The target is a bacterial PIN domain-containing protein: MKLLLDTHALLWWLSDNPTIREEAKKAIASADNLVFVSAVSAWEISMKRAMGKLTAPENISEALVANLFQPLPISVEHGEKVGKLPSYHKDPFDRMLIAQALSENLIVVTRDSQFAPYGLDILRA

The starting binder is an 86-residue minibinder: NRIERAVEALTSILEGSGDERAAELRRRAERLLEEARAAGGRREAQRAVLRELFEIALEARRIVDREAFLEFAQELPDLKEELVSQ

Here is the predicted structure of the unmutated complex.
């Protein structure tokens, strides 16, 4: 499988948070799965950490390497797709994740029910 | 080959660790290195070695020296992509 972690799923994994479901943990840990983390999650985390709104590792790039995660850059096509998305989800960071998952055919690891109306494949975090 | 070198690197990092939790991982890595050398160019044997390498690496990441692990892990995402994608 090719998985895309949403920002909360990433943070739960990095903190060993027990709230993450066992099925999602097993999939993220599996050597047979590619686990992508978007540059948009690094952007959201960096901004919210700087504002004092979020506790997270300072060096997201190192956290990805240490966890054997694949970095996913934002393309021009991803940016164009965001504007074409229906208005179910309003959060611009999550809208980018949705656009990337649709464009790259990724399974989204999330607990946010607002991802579902887009017809994505979802693995519940 | 890349897989054998990666197993050698991880084994070396585990050998340098004084943490008791690393002892079992070191033994697994040493056995895996023998398997990697025996695999030769056989595709299925190399894939089995690579799967076990990732399992050991994921367990080791919090036990061993962080800087050494990060240096070792730089190319692992590319190897994982090769495993999954064929």
């Amino acid at each position: 499988m090719k998985l895309l972690l949403d920002t909360h799923a990433l943070l739960w994994w990095l903190s060993d948070n027990p709230t993450i479901r066992e099925e999602a943990k097993k999939a993220i840990a599996s050597a047979d799965n590619l686990v992508f983390v978007s540059a948009v999650s690094a952007w959201e985390i960096s901004m919210k950490r700087a504002m004092g709104k979020l506790t997270a590792p300072e060096n997201i790039s190192e956290a990805l390497v240490a966890n054997l995660f694949q970095p996913l850059p934002i393309s021009v096509e991803h940016g164009e797709k965001v504007g074409k998305l229906p208005s179910y989800h309003k959060d611009p960071f999550d809208r980018m994740l949705i656009a990337q998952a649709l464009s790259e055919n990724l399974i989204v690891v999330t607990r946010d029910s607002q991802f579902a109306p887009y017809g994505l494949d979802i693995l519940r975090a | 080959n890349r897989i054998e070198r990666a197993v050698e690197a991880l084994t070396s990092i585990l050998e340098g660790s004084g943490d008791e939790r690393a002892a079992e991982l070191r033994r697994r890595a040493e056995r895996l290195l023998e398997e990697a050398r025996a695999a030769g160019g056989r595709r299925e044997a190399q894939r089995a070695v690579l799967r076990e390498l990732f399992e050991i690496a994921l367990e080791a990441r919090r036990i061993v020296d962080r800087e050494a692990f990060l240096e070792f892990a730089q190319e692992l995402p590319d190897l994982k992509e090769e495993l999954v994608s064929q």

The site joins two stretches of the target, Ala29 to Leu34 and Glu62 to Gln70, with Trp13 and Asp16 alongside. It offers nonpolar side chains, exposed loop backbone and several acidic groups, which the binder meets with helices 3 and 4. All structures and outcomes here are computed, so every effect on binding is a prediction and not a measurement.

Each design is made from, and compared with, the baseline, meaning the best binder so far. Residues belong to the binder unless assigned to the target.

## Design 1: Ala73Leu/Leu76Arg

Ala73Leu/Leu76Arg leaves the predicted hold on the target far looser. In the baseline, these helix 4 positions rest against target Val65 and Leu68, respectively, but the variant cannot be placed reliably. Crowding at 73 or a charge beside the target leucine could be responsible.

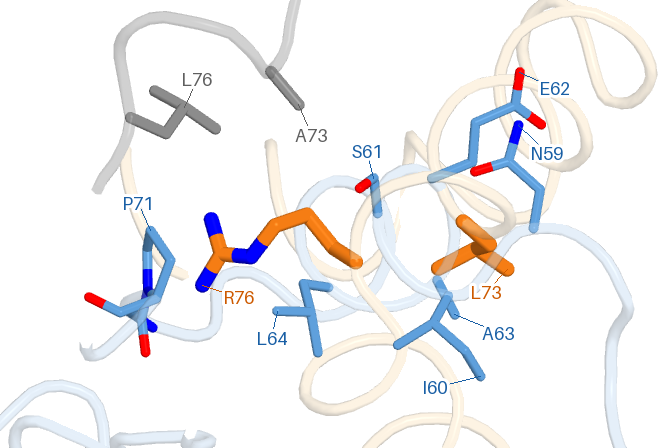
Leu76Arg and Ala73Leu are overlaid on the baseline pose near target Glu62, Leu64 and Gln70, with old side chains gray, new ones orange and target residues blue. Throughout, dashed lines are the polar contacts of just the one model drawn; a bond that most other predictions lack is treated as absent in the text.

## Design 2: Arg66Met/Leu76Phe

As a variant of the baseline, Arg66Met/Leu76Phe is predicted to be a much weaker binder. On helix 4, Met66 trades a salt bridge with target Glu62 for packing against target Ala66, while Phe76 loses the leucine's contact with target Leu68. Being nonpolar seems insufficient at 76, where shape may also matter.

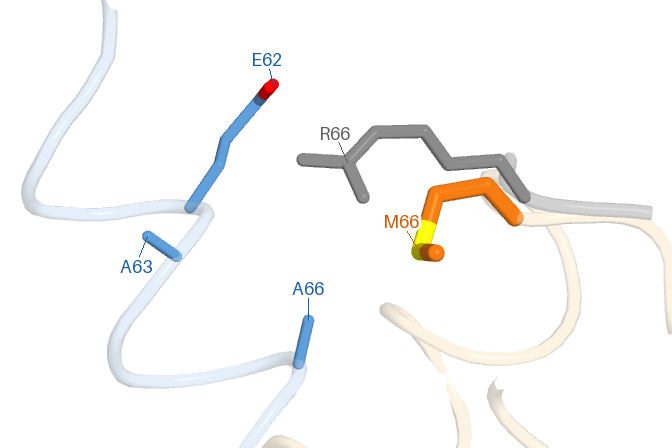
Arg66Met is shown with target Glu62, Ala63 and Ala66.

## Design 3: Ala6Thr/Glu81Arg

Ala6Thr/Glu81Arg, modeled against the target, gives a gain in affinity and becomes the baseline. Arg81 in helix 4 keeps the glutamate's packing against target Leu34 and adds a hydrogen bond to target Gln70, as suits a long side chain tipped with donors. Elsewhere, Leu70 loses target Val65 and Lys80 loses target Leu34. Position 6 in helix 1 stays off the interface, so Arg81 is the likelier contributor, although it is not tested alone.

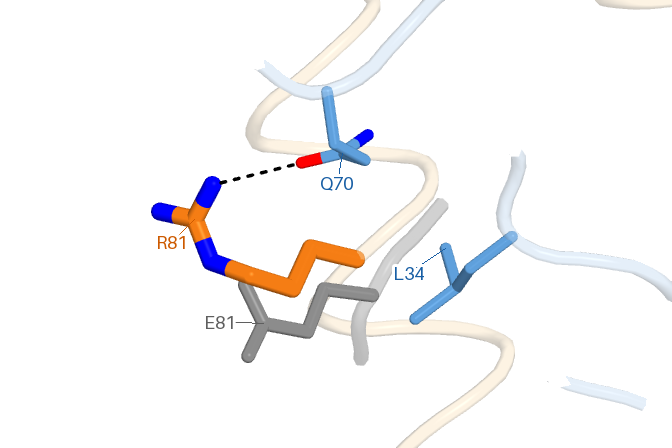
Glu81Arg is shown with target Leu34 and Gln70.

## Design 4: Leu58Met/Arg66Phe/Leu76Gln

Following Leu58Met/Arg66Phe/Leu76Gln, the binder is expected to bind far more weakly. Baseline Leu58 in helix 3 lies against target Ala29, Asn67 and Leu68, Arg66 pairs with target Glu62, and Leu76 meets target Leu68. The variant has no dependable pose, perhaps because the charge pair and the nonpolar packing are disturbed together.

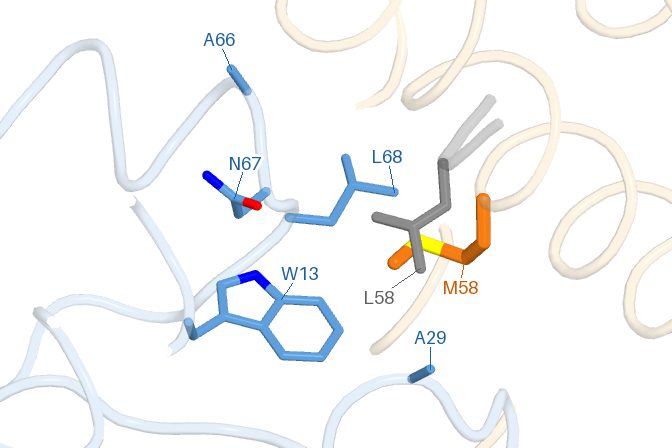
Leu58Met is shown with target Trp13, Ala29, Asn67 and Leu68.

## Design 5: Leu58Ser/Arg61His/Arg81Tyr

With Leu58Ser/Arg61His/Arg81Tyr, predicted binding goes down. The small, polar Ser58 gives up the leucine's packing. In helix 3, His61 replaces a hydrogen bond to target Asn67 with packing on target Ala66 and a bond to its backbone. Tyr81 touches target Leu34 and Gln70 without the arginine's hydrogen bond, and Arg51 loses target Ala31. The new contacts apparently do not repay these losses.

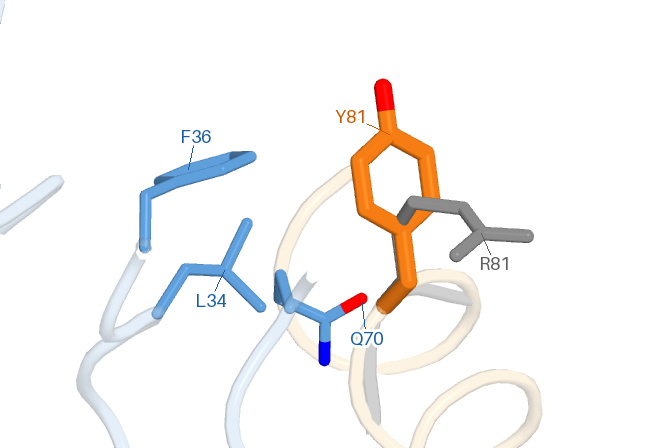
Arg81Tyr is shown with target Leu34, Phe36 and Gln70.

## Design 6: Arg61Phe/Pro77Leu

Arg61Phe/Pro77Leu appears strongly detrimental to modeled binding. In helix 4, Leu77 keeps the proline's contact with target Leu68 and backbone hydrogen bond to target Gln70, and adds packing against target Val65, Phe69 and Gln70. Phe61, however, leans on target Ala66 and cannot hydrogen-bond to target Asn67. Despite further gains nearby, Leu58 and Arg81 also lose some packing, and these losses may outweigh the additions.

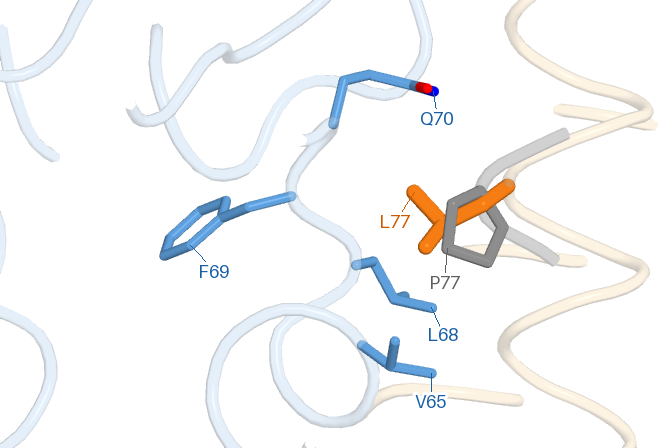
Pro77Leu is shown with target Val65, Leu68, Phe69 and Gln70.

## Design 7: Arg62His/Ala68Glu

Arg62His/Ala68Glu leaves the computed hold on the target about as it was, and is not carried forward. Neither position 62 in helix 3 nor 68 in helix 4 makes a lasting contact before or after. Arg62 does pair with target Asp16 in the starting binder, but that salt bridge seems dispensable.

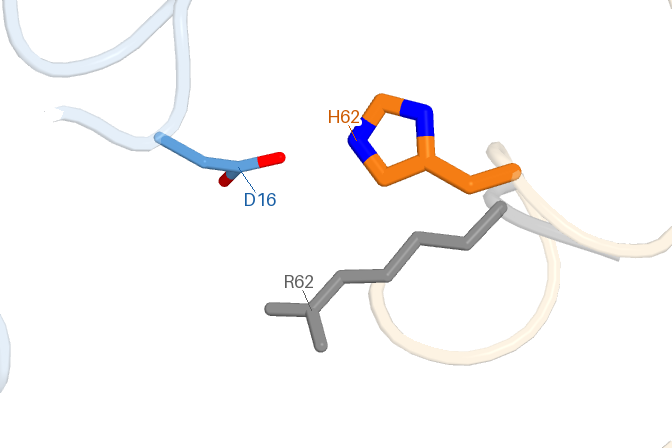
Arg62His is shown with target Asp16.

## Design 8: Lys80Arg/Arg81Pro

Relative to the baseline, Lys80Arg/Arg81Pro is predicted to be a far weaker binder. Lys80 hydrogen-bonds to the backbone of target Ser30 and Asn33 and touches target Ala31, while Arg81 engages target Leu34 and Gln70. No trustworthy complex emerges for the variant. Proline may distort helix 4, and arginine's broader tip may fit poorly at 80.

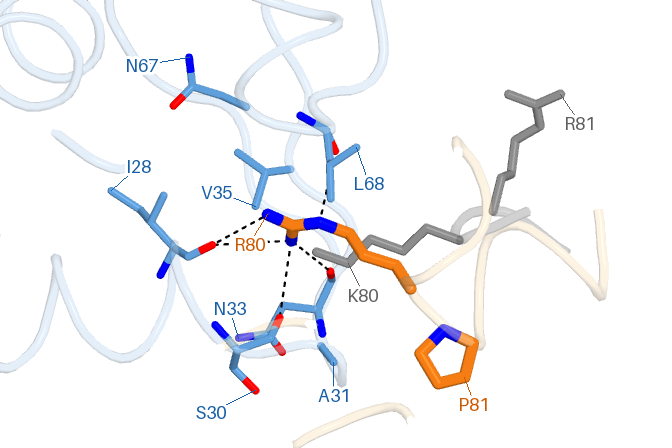
Lys80Arg and Arg81Pro are shown with target Ser30, Ala31, Asn33 and Leu68.

## Design 9: Phe54Val/Arg61His/Arg81Thr

Phe54Val/Arg61His/Arg81Thr, modeled against the target, shows a large loss in affinity. Baseline Phe54 in helix 3 covers target Ala31 and Leu68, and the two arginines hydrogen-bond to target Asn67 and Gln70. All three replacements are shorter and may not reach these partners, although the pose is too uncertain to confirm this.

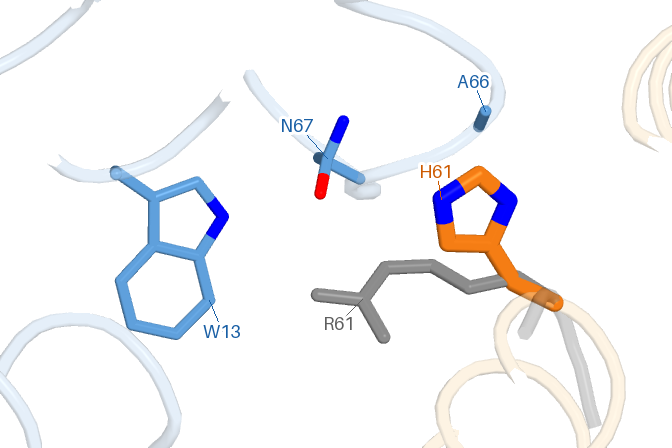
Arg61His is overlaid on the baseline pose near target Trp13, Ala66 and Asn67.

## Design 10: Leu58Ser/Arg66Gln

Following Leu58Ser/Arg66Gln, the binder is predicted to bind much more weakly. Neither new residue holds a contact, so position 58 loses its packing and position 66 its salt bridge to target Glu62. New packing between Arg61 and target Ala66 does not appear to compensate. Glutamine is polar, but lacks the charge that complements this acidic spot.

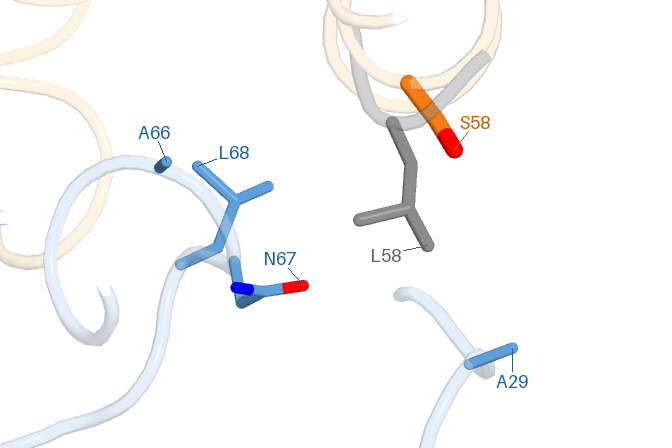
Leu58Ser is shown with target Ala29, Ala66, Asn67 and Leu68.

## Design 11: Arg61Ile/Gln74Leu

With Arg61Ile/Gln74Leu, computed binding drops sharply. The variant finds no reliable placement. Gln74 in helix 4 only grazes target Val65, whereas Arg61 donates a hydrogen bond to target Asn67 that isoleucine cannot supply, making position 61 the more plausible cause.

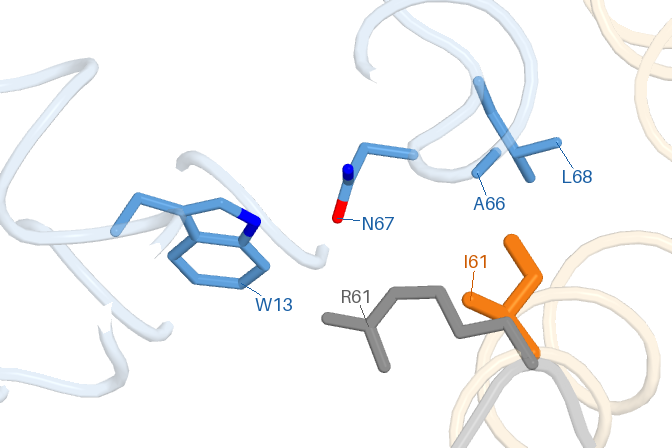
Arg61Ile is overlaid on the baseline pose near target Trp13, Ala66, Asn67 and Leu68.

## Design 12: Ile3Val/Val84Ile

Ile3Val/Val84Ile appears detrimental to predicted binding. Ile84, late in helix 4, retains the valine's packing against target Asp32 and Leu34 and adds target Asn33. Position 3 in helix 1 stays out of contact, while Leu58 loses target Ala29. These small shifts do not clearly explain the result.

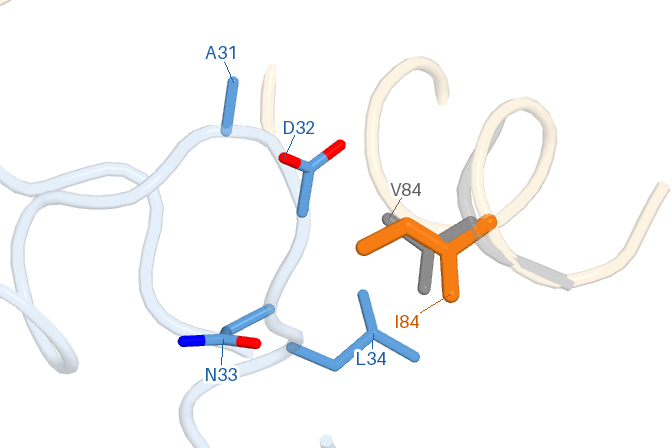
Val84Ile is shown with target Ala31, Asp32, Asn33 and Leu34.

## Design 13: Phe54Tyr/Leu76Tyr

Phe54Tyr/Leu76Tyr leaves the modeled hold on the target far looser. Both original residues press against target Leu68, and Phe54 also covers target Ala31. The variant's pose is unresolved, but two hydroxyl groups and extra bulk at 76 plausibly suit this nonpolar patch poorly.

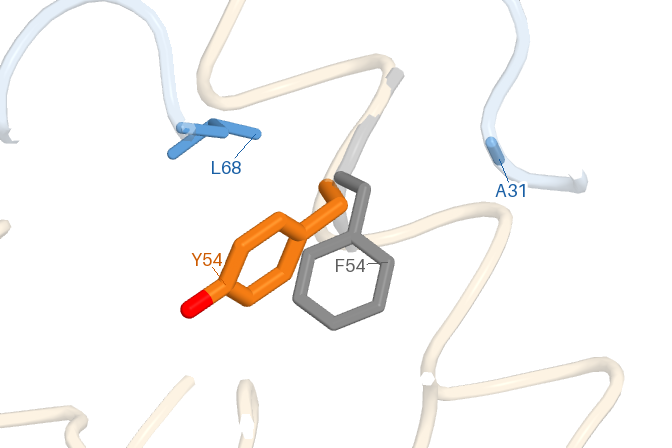
Phe54Tyr is overlaid on the baseline pose near target Ala31 and Leu68.

## Design 14: Arg5Glu/Leu83Val

As a variant of the baseline, Arg5Glu/Leu83Val is predicted to be a stronger binder, and both mutations are carried forward. Position 5 in helix 1 has no stable target partner in either form. Val83 in helix 4 gives up the leucine's marginal touch on target Ala31, and Arg51 also loses that target residue. The contacts do not account for the gain.

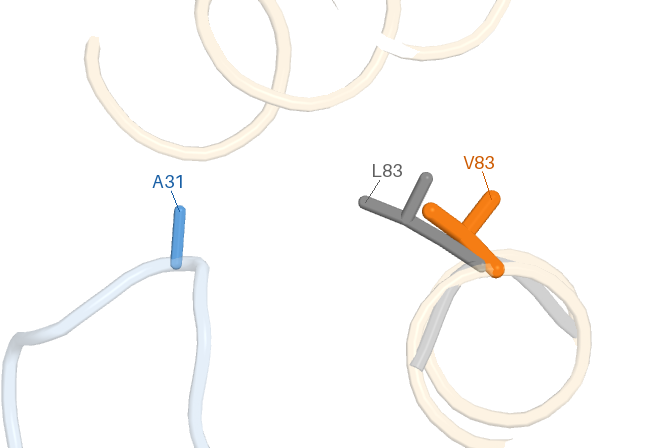
Leu83Val is shown with target Ala31.

## Design 15: Thr11Ile/Pro77Thr/Lys80Gln

Thr11Ile/Pro77Thr/Lys80Gln, modeled against the target, gains affinity and becomes the baseline. Where Lys80 bonds to the backbone of target Ser30 and Asn33, Gln80 bonds to that of target Ala31 and Asn33, hydrogen-bonds to target Gln70 and rests on target Leu34. Its amide can both donate and accept, which may help it link the two stretches of the site.

Thr77 preserves the proline's contacts, and position 11 in helix 1 remains off the interface. Arg47 gains a salt bridge to target Asp32, and Leu50 and Arg51 gain packing on target Ala31 and Asp32, respectively, while Leu58 and Arg61 lose packing on target Asn67. No mutation can be credited alone.

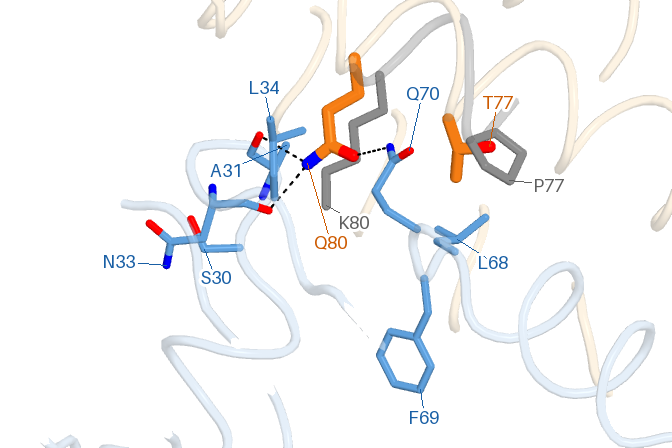
Lys80Gln and Pro77Thr are shown with target Ala31, Asn33, Leu34, Leu68 and Gln70.

## Design 16: Leu58Arg/Gln80Arg

Following Leu58Arg/Gln80Arg, the binder is expected to bind far more weakly. Arg58 still touches target Ala29 and bonds to its backbone, but loses target Leu68. Arg80 bonds to the backbone of target Asn33 and Leu68, without the glutamine's bonds to target Ala31 and Gln70. Thr77 also loses target Leu68, and Arg62 its salt bridge to target Asp16. Placing two charges around a nonpolar patch may cost more than the new bonds return.

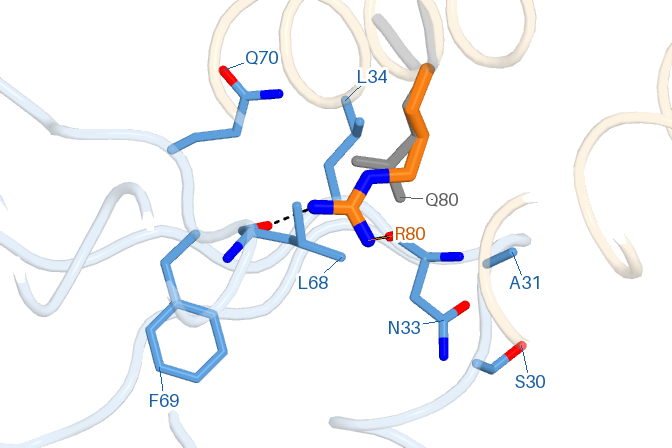
Gln80Arg is shown with target Ala31, Asn33, Leu34, Leu68 and Gln70.

## The resulting binder

Design 15 is the best overall and is predicted to bind far better than the start. It carries Arg5Glu/Ala6Thr/Thr11Ile/Pro77Thr/Lys80Gln/Glu81Arg/Leu83Val.

Its sequence is: NRIEETVEALISILEGSGDERAAELRRRAERLLEEARAAGGRREAQRAVLRELFEIALEARRIVDREAFLEFAQELTDLQREVVSQ

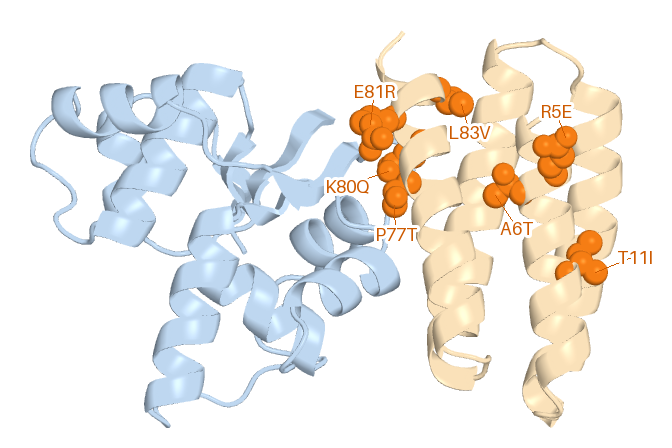
The final complex is shown with the target pale blue, the binder pale orange and side chains that differ from the start as orange spheres.

## What the target favors

The predictions favor a nonpolar center, with Phe54, Leu58 and Leu76 around target Leu68, flanked by Phe69, Leu70 and Ala73 against target Val65 and Ala66. Around it they favor long polar side chains: Arg61 for target Asn67, positively charged Arg66 for target Glu62, neutral Gln80 for the backbone of target Ala31 and Asn33, and Arg81 for target Leu34 and Gln70. Proline or threonine at 77 supports the backbone bond to target Gln70, while Arg47 and Arg51 complement target Asp32.

Because every design combines mutations, these preferences remain inferences. The predictions argue against polar, charged or differently shaped residues at 54, 58 and 76, against replacing the arginines at 61, 66 and 81, and against arginine at 80. They also give no reason to pursue extra packing through bulk alone, since the designs with Leu77 or Ile84 add contacts there yet lose predicted affinity.